# Sequence changes in a minibinder against coenzyme F420 glutamate ligase

The target is coenzyme F420-0:L/F420-1:L-glutamate ligase from Nitrososphaerota.

Target sequence: MLNRLFLLLAIASEYKKDPRIVQLILDQSKRIVRMRNGIIISETIHGFICANAGVDESNVEEGYATLLPNDSDASAKTLRKQIKEKTEKNIAVIISDTFGRPFRQGQTNAAVGISGIASLLDYAGRKDTFGRTLRVTSIAIVDEICSATELVMGKSLNVPISIVRNYPFDDTKNQINDLIRTRSEDLFR

Starting binder sequence: MIEIEAVKFKDKFTVIEEDNGKKYQKVLDLDKKESAKLLEKLKDDGEILVFKAEFFFNEIIKLN

Co-folded model of the target and the binder:
Amino acid sequence: MLNRLFLLLAIASEYKKDPRIVQLILDQSKRIVRMRNGIIISETIHGFICANAGVDESNVEEGYATLLPNDSDASAKTLRKQIKEKTEKNIAVIISDTFGRPFRQGQTNAAVGISGIASLLDYAGRKDTFGRTLRVTSIAIVDEICSATELVMGKSLNVPISIVRNYPFDDTKNQINDLIRTRSEDLFR
Amino acid sequence: MIEIEAVKFKDKFTVIEEDNGKKYQKVLDLDKKESAKLLEKLKDDGEILVFKAEFFFNEIIKLN
Repeated sequence: MLNRLFLLLAIASEYKKDPRIVQLILDQSKRIVRMRNGIIISETIHGFICANAGVDESNVEEGYATLLPNDSDASAKTLRKQIKEKTEKNIAVIISDTFGRPFRQGQTNAAVGISGIASLLDYAGRKDTFGRTLRVTSIAIVDEICSATELVMGKSLNVPISIVRNYPFDDTKNQINDLIRTRSEDLFR
Repeated sequence: MIEIEAVKFKDKFTVIEEDNGKKYQKVLDLDKKESAKLLEKLKDDGEILVFKAEFFFNEIIKLN
């Protein structure tokens, strides 16, 4: 509490932010990754790395803010169940958002919640041009899918959903946390 | 061949709902006619729906 109160006051003063917004940022953060030049980068309670822990004052009335979804895997699961009930079709659901990333300019789309699709695609057992077995390469396939759908959705306020067809995927039970490295596994923290 | 179809809605549909003094941005109700048109676009099992969180799932909270 005392360490957190100090951090709150320092941020509010130095960054000229509403203390109530700073409180929300701290509440949504496991830790502060970096603060520099008016920018706060957090590891969120959801396991994502993003500015302001995803707290945003845009597109809401004065005196309000938005937070990242509490449990996007649960939201995706609910949607998938409702769709199965209404159509009898077994489909996958991905919930996407945009985040910045280390070392590169520009945000990319990434999955924040999934249901009915494995988050990783593993290329184990592939061979190189000399017939040698490659080391395992894992692709965050749900993030690739989110990025691909951006190409047809853009930032249009009336295109909030995409359908991807004819792409085979593993439908085992996976959660978004399968993409999040533990602290001991992470080489970049 | 992979196909990606953007699902266009006539208007931005955002419903502000209140629960325990908090307001939520909720957009999709599959029982509403406009949203149900999404269901008609689903052709087969194994399709993937991608939803942007900013339209459907963000929590709106009042500053106090």

All structures and effects on binding described here are computed predictions, and none has been checked by experiment.

## The N-terminal segment and central strand

The first mutant combines F9L and D45N in two binder loops. F9 rests against target P160 and I161, and D45 hydrogen-bonds to the backbone of target N90. The pair is predicted to leave binding about the same, so the starting sequence remains the working design. N45 keeps the hydrogen bond, which needs no charge, while the smaller L9 still reaches P160 but loses I161.

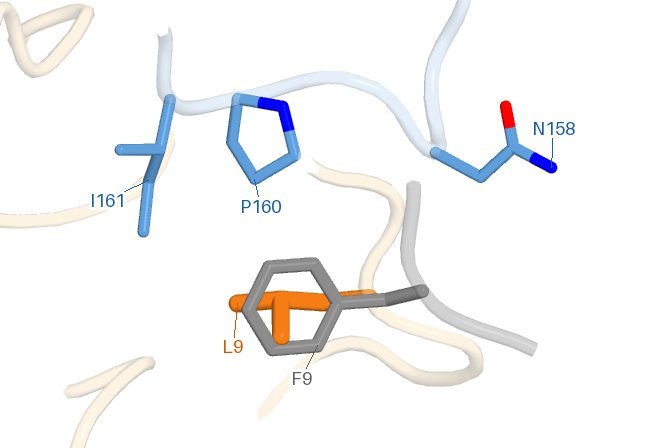
Binder change F9L beside target N158, P160 and I161, with the old side chain gray, the new one orange and target residues blue. In every panel, a dashed line is a polar contact in that particular model; the text follows the consensus of the predictions, so the two can differ.

Binder changes K8T and I48N replace a loop lysine touching target N158 and V159 and a central-strand isoleucine lying among target A92, I94, V164 and F169. Predicted binding is essentially unchanged, and neither is kept. T8 retains V159, while N48 leaves the hydrophobic patch for target N166, Y167 and P168. The binder settles into a different pose, whose new contacts may offset the loss.

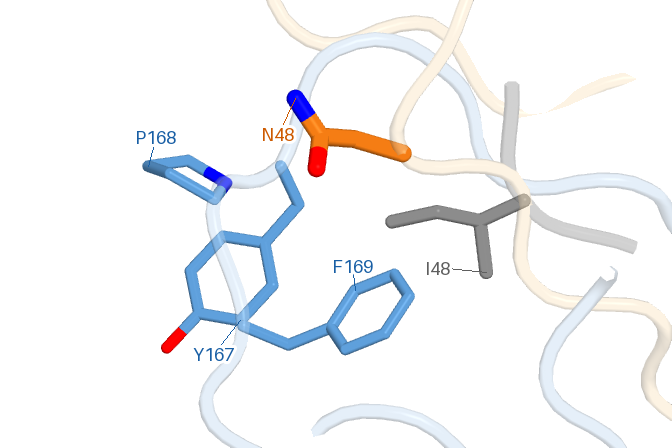
Binder change I48N with target Y167, P168 and F169, the old binder superimposed on the new pose.

V7I enlarges a binder valine that touches target I161 and I163 and shares a backbone hydrogen bond with I161. No appreciable effect on binding is predicted, and valine stays. Isoleucine makes the same contacts, so its extra carbon appears to add little.

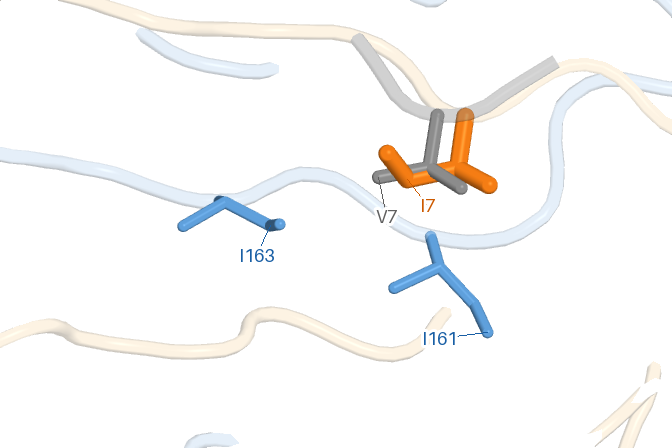
Binder change V7I next to target I161 and I163.

F51L alters the binder's central strand, where the phenylalanine ring meets target L79, V93 and I161. This change is predicted to strengthen binding, and the mutant becomes the working design. L51 gives up V93 but keeps L79, I161 and the backbone bonds to target I94 and S96. Nearby, binder L49 shifts from target I91 to I161, and binder L42 picks up I91. A smaller, nonplanar side chain probably lets this hydrophobic cluster fit together more comfortably.

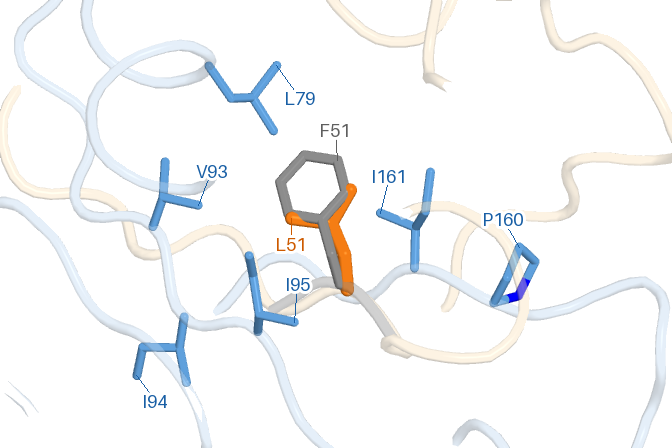
Binder change F51L among target L79, V93, I94, I95, P160 and I161.

## The short helix and terminal strands

K23E and F55L change a binder lysine with no persistent target contact and a short-helix phenylalanine lying against target L157 and P160. Together they are predicted to weaken binding and are discarded. E23 makes no lasting contact either. L55 exchanges L157 for target I161, and neighbouring binder F56 moves from P160 toward target S75, L79 and I95. That rearrangement may be costly, although this mutant alone cannot separate the two changes.

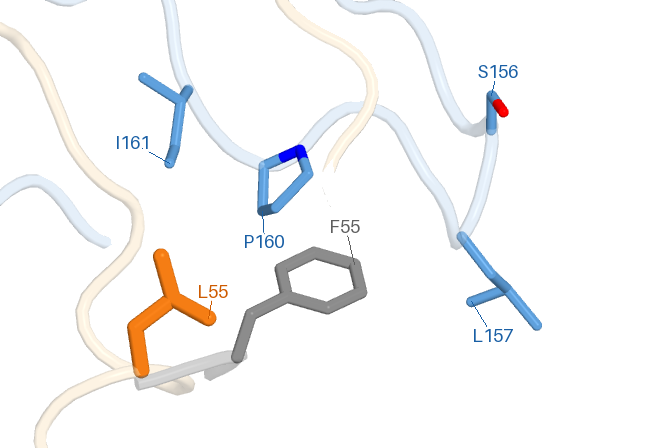
Binder change F55L with target S156, L157, P160 and I161.

The next mutant carries F56V and E59R. Binder F56 covers target P160 and I161, and binder E59 pairs through its backbone with target L67. Binding is predicted to weaken, so the working design stands. R59 adds hydrogen bonds to target Q28, N70 and the L68 backbone, but V56 has no stable contact. The added polar bonds may fail to make up for the surface that the ring buried.

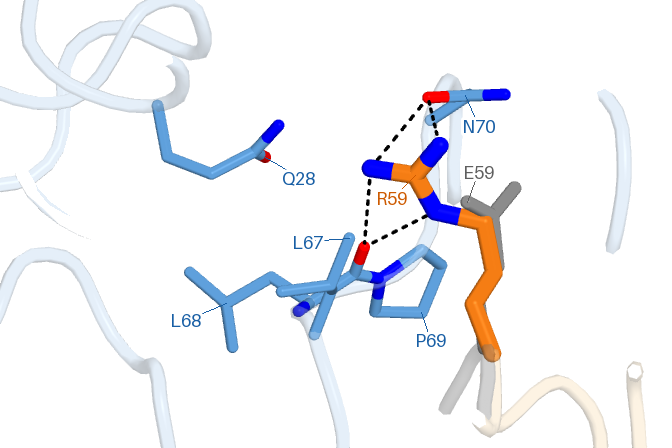
Binder change E59R near target Q28, L67, L68, P69 and N70.

M1Y and E3K lie at the binder's N terminus, where the M1 backbone bonds to target N166 and E3 forms a salt bridge with target R165. Modelled binding stays about level, and the pair is not adopted. Both positions keep their backbone bonds, and K3 lies along R165 despite their like charges, suggesting that this salt bridge is dispensable.

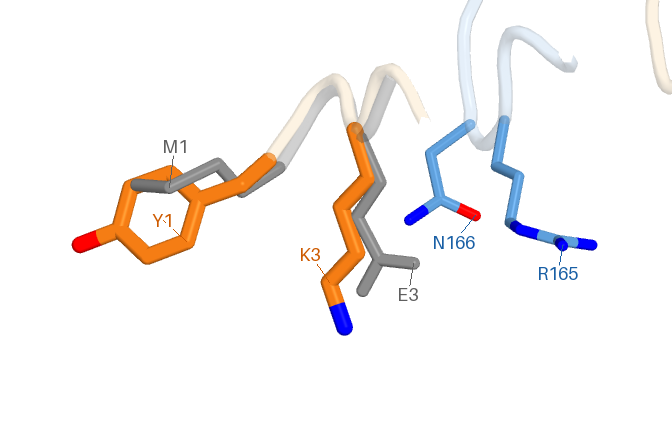
Binder changes E3K and M1Y beside target R165 and N166.

In the binder's C-terminal strand, I61K replaces an isoleucine touching target L24, A65 and L67. The change is predicted to be neutral for binding and is not retained. K61 keeps the backbone bond to A65 and still touches L24 and L67, probably because the hydrocarbon part of lysine can stand in for isoleucine.

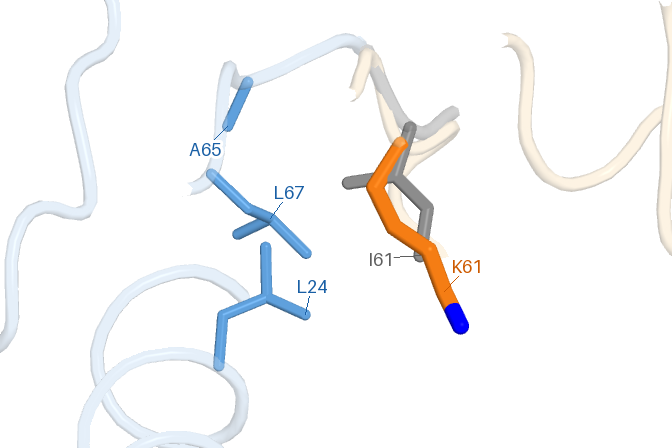
Binder change I61K with target L24, A65 and L67.

F55L is then made alone, removing the binder ring that meets target L157 and P160. It is predicted to weaken binding, and F55 stays. L55 again trades L157 for target I161, while binder F56 leaves P160 for target L79 and I95. K23E is therefore not needed for the predicted loss. The ring at position 55 seems both to reach L157 and to hold its neighbour in place.

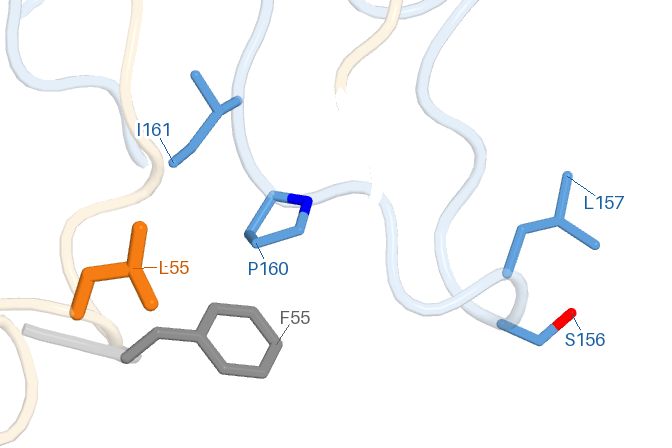
Binder change F55L alongside target S156, L157, P160 and I161.

## Contacts around target I161 to R165

E5P is paired with L42S. Binder E5 bonds to the backbone of target I163 and forms a salt bridge with target R165, while binder L42 sits against target I91 and I163. This mutant is predicted to weaken binding greatly and is dropped. S42 only grazes the target. P5 stays beside I163, but the salt bridges from binder positions 3 and 5 both disappear, and binder I4 loses target V152. Proline, which lacks an amide hydrogen, may distort the strand, and serine may leave a hydrophobic gap; either could account for the result.

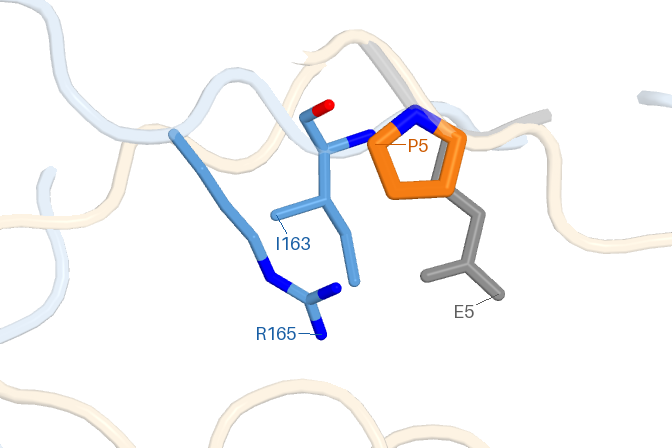
Binder change E5P next to target I163 and R165.

E5Q and D44H alter the same salt-bridging binder glutamate and a loop aspartate that only brushes target K89 and I91. Predicted binding is much as before, and the working design is kept. Q5 preserves the backbone pairing and hydrogen-bonds to target R165, while H44 remains peripheral. A neutral polar partner for the arginine appears to suffice here.

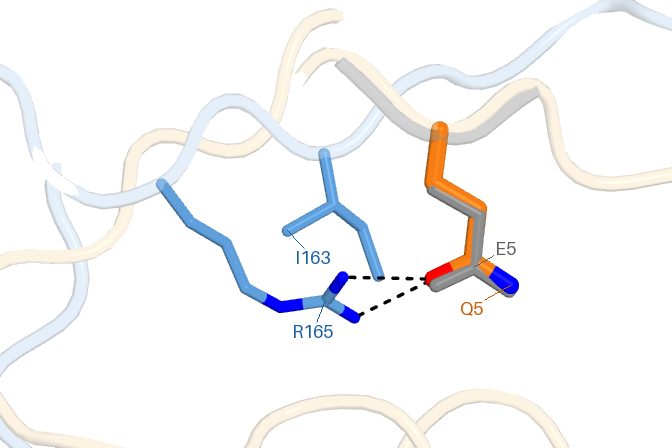
Binder change E5Q next to target I163 and R165.

K41L and L51Y come together. Binder K41 bonds through its backbone to target R165, and binder L51 touches target L79 and I161. The combination is predicted to weaken binding and is set aside. L41 adds a contact with target I163, and Y51 reaches target V93 as phenylalanine did, but binder L28 and L30 lose L79. This fits the idea that an aromatic ring crowds position 51, although K41L may contribute.

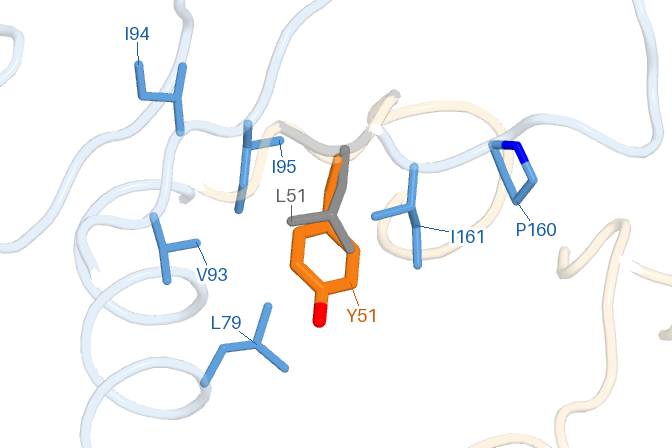
Binder change L51Y among target L79, V93, I94, I95, P160 and I161.

I48F and F57K affect separate patches: binder I48 nestles among target A92, I94, I117, V164 and F169, and binder F57 lies against target P69, S75 and I95. Weaker binding is predicted, and neither change is carried forward. F48 extends to target I145 and Y167, whereas K57 merely skims P69. Losing the ring at 57 is a plausible cause, but crowding at 48 cannot be excluded.

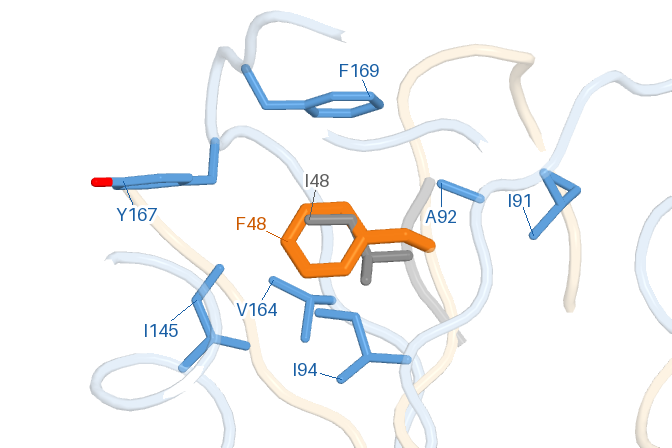
Binder change I48F surrounded by target A92, I94, I145, V164, Y167 and F169.

## Contacts from target Y64 to T87

I16K and E59A replace a binder isoleucine with no lasting target contact and the binder glutamate whose backbone pairs with target L67. The pair is predicted to strengthen binding, and both changes enter the working design. K16 also lacks a stable contact, A59 keeps the backbone bond, and binder A53 loses its contact with target D97. These contacts do not explain the gain, and neither change can be credited alone.

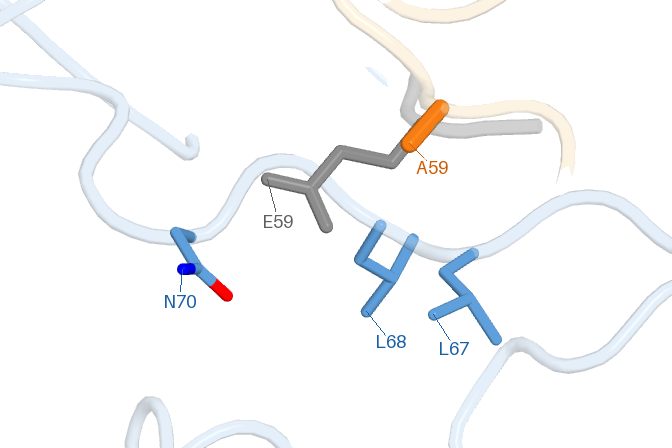
Binder change E59A near target L67, L68 and N70.

L39E puts a charge in the binder's first helix, where leucine leans on target K86 and T87. It is predicted to weaken binding sharply, so leucine is retained. E39 touches only T87 and forms no salt bridge with K86. Binder L28 and L30 also lose target L79, and L30 loses target Q82. A carboxylate is costly to bury and probably loosens this part of the binder from the target helix.

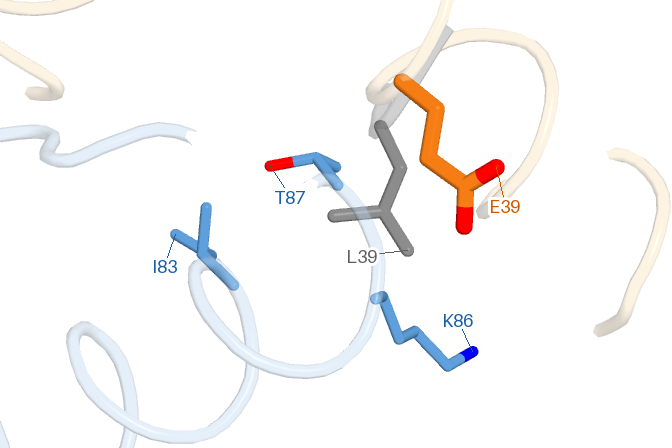
Binder change L39E beside target I83, K86 and T87.

Y24F removes the hydroxyl from a binder tyrosine that rests on target Y64. Binding is predicted to hold steady, and tyrosine stays. F24 makes the same contact, which suggests that the ring is sufficient.

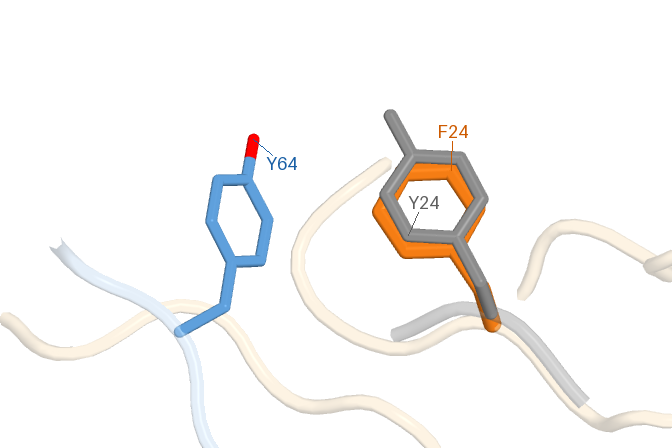
Binder change Y24F with target Y64.

## The interface as a whole

The best design carries I16K, F51L and E59A and is predicted to bind far more strongly than the starting binder.

Final binder sequence: MIEIEAVKFKDKFTVKEEDNGKKYQKVLDLDKKESAKLLEKLKDDGEILVLKAEFFFNAIIKLN

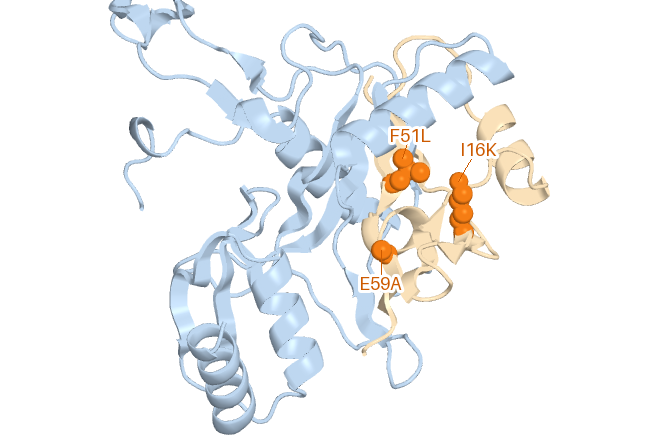
The final complex, with the target pale blue, the binder pale orange and side chains that differ from the start as orange spheres.

The predictions favor a binder that pairs its backbone with the target's strands, through binder positions 3 to 7, 46 to 53 and 59 to 63, and covers the adjoining surface with hydrophobic side chains of suitable size. Single changes support leucine over phenylalanine at binder position 51, phenylalanine over leucine at 55, and leucine over glutamate at 39. Paired changes suggest, less firmly, keeping binder L42, F56 and F57 and combining K16 with A59.

Binder positions 7, 24 and 61 tolerate the changes tried, and the salt bridge to target R165 from either binder position 3 or 5 appears expendable. The predictions argue against a negative charge at binder position 39 and, more tentatively, against proline at 5, tyrosine at 51, and small or polar side chains at 42, 56 and 57.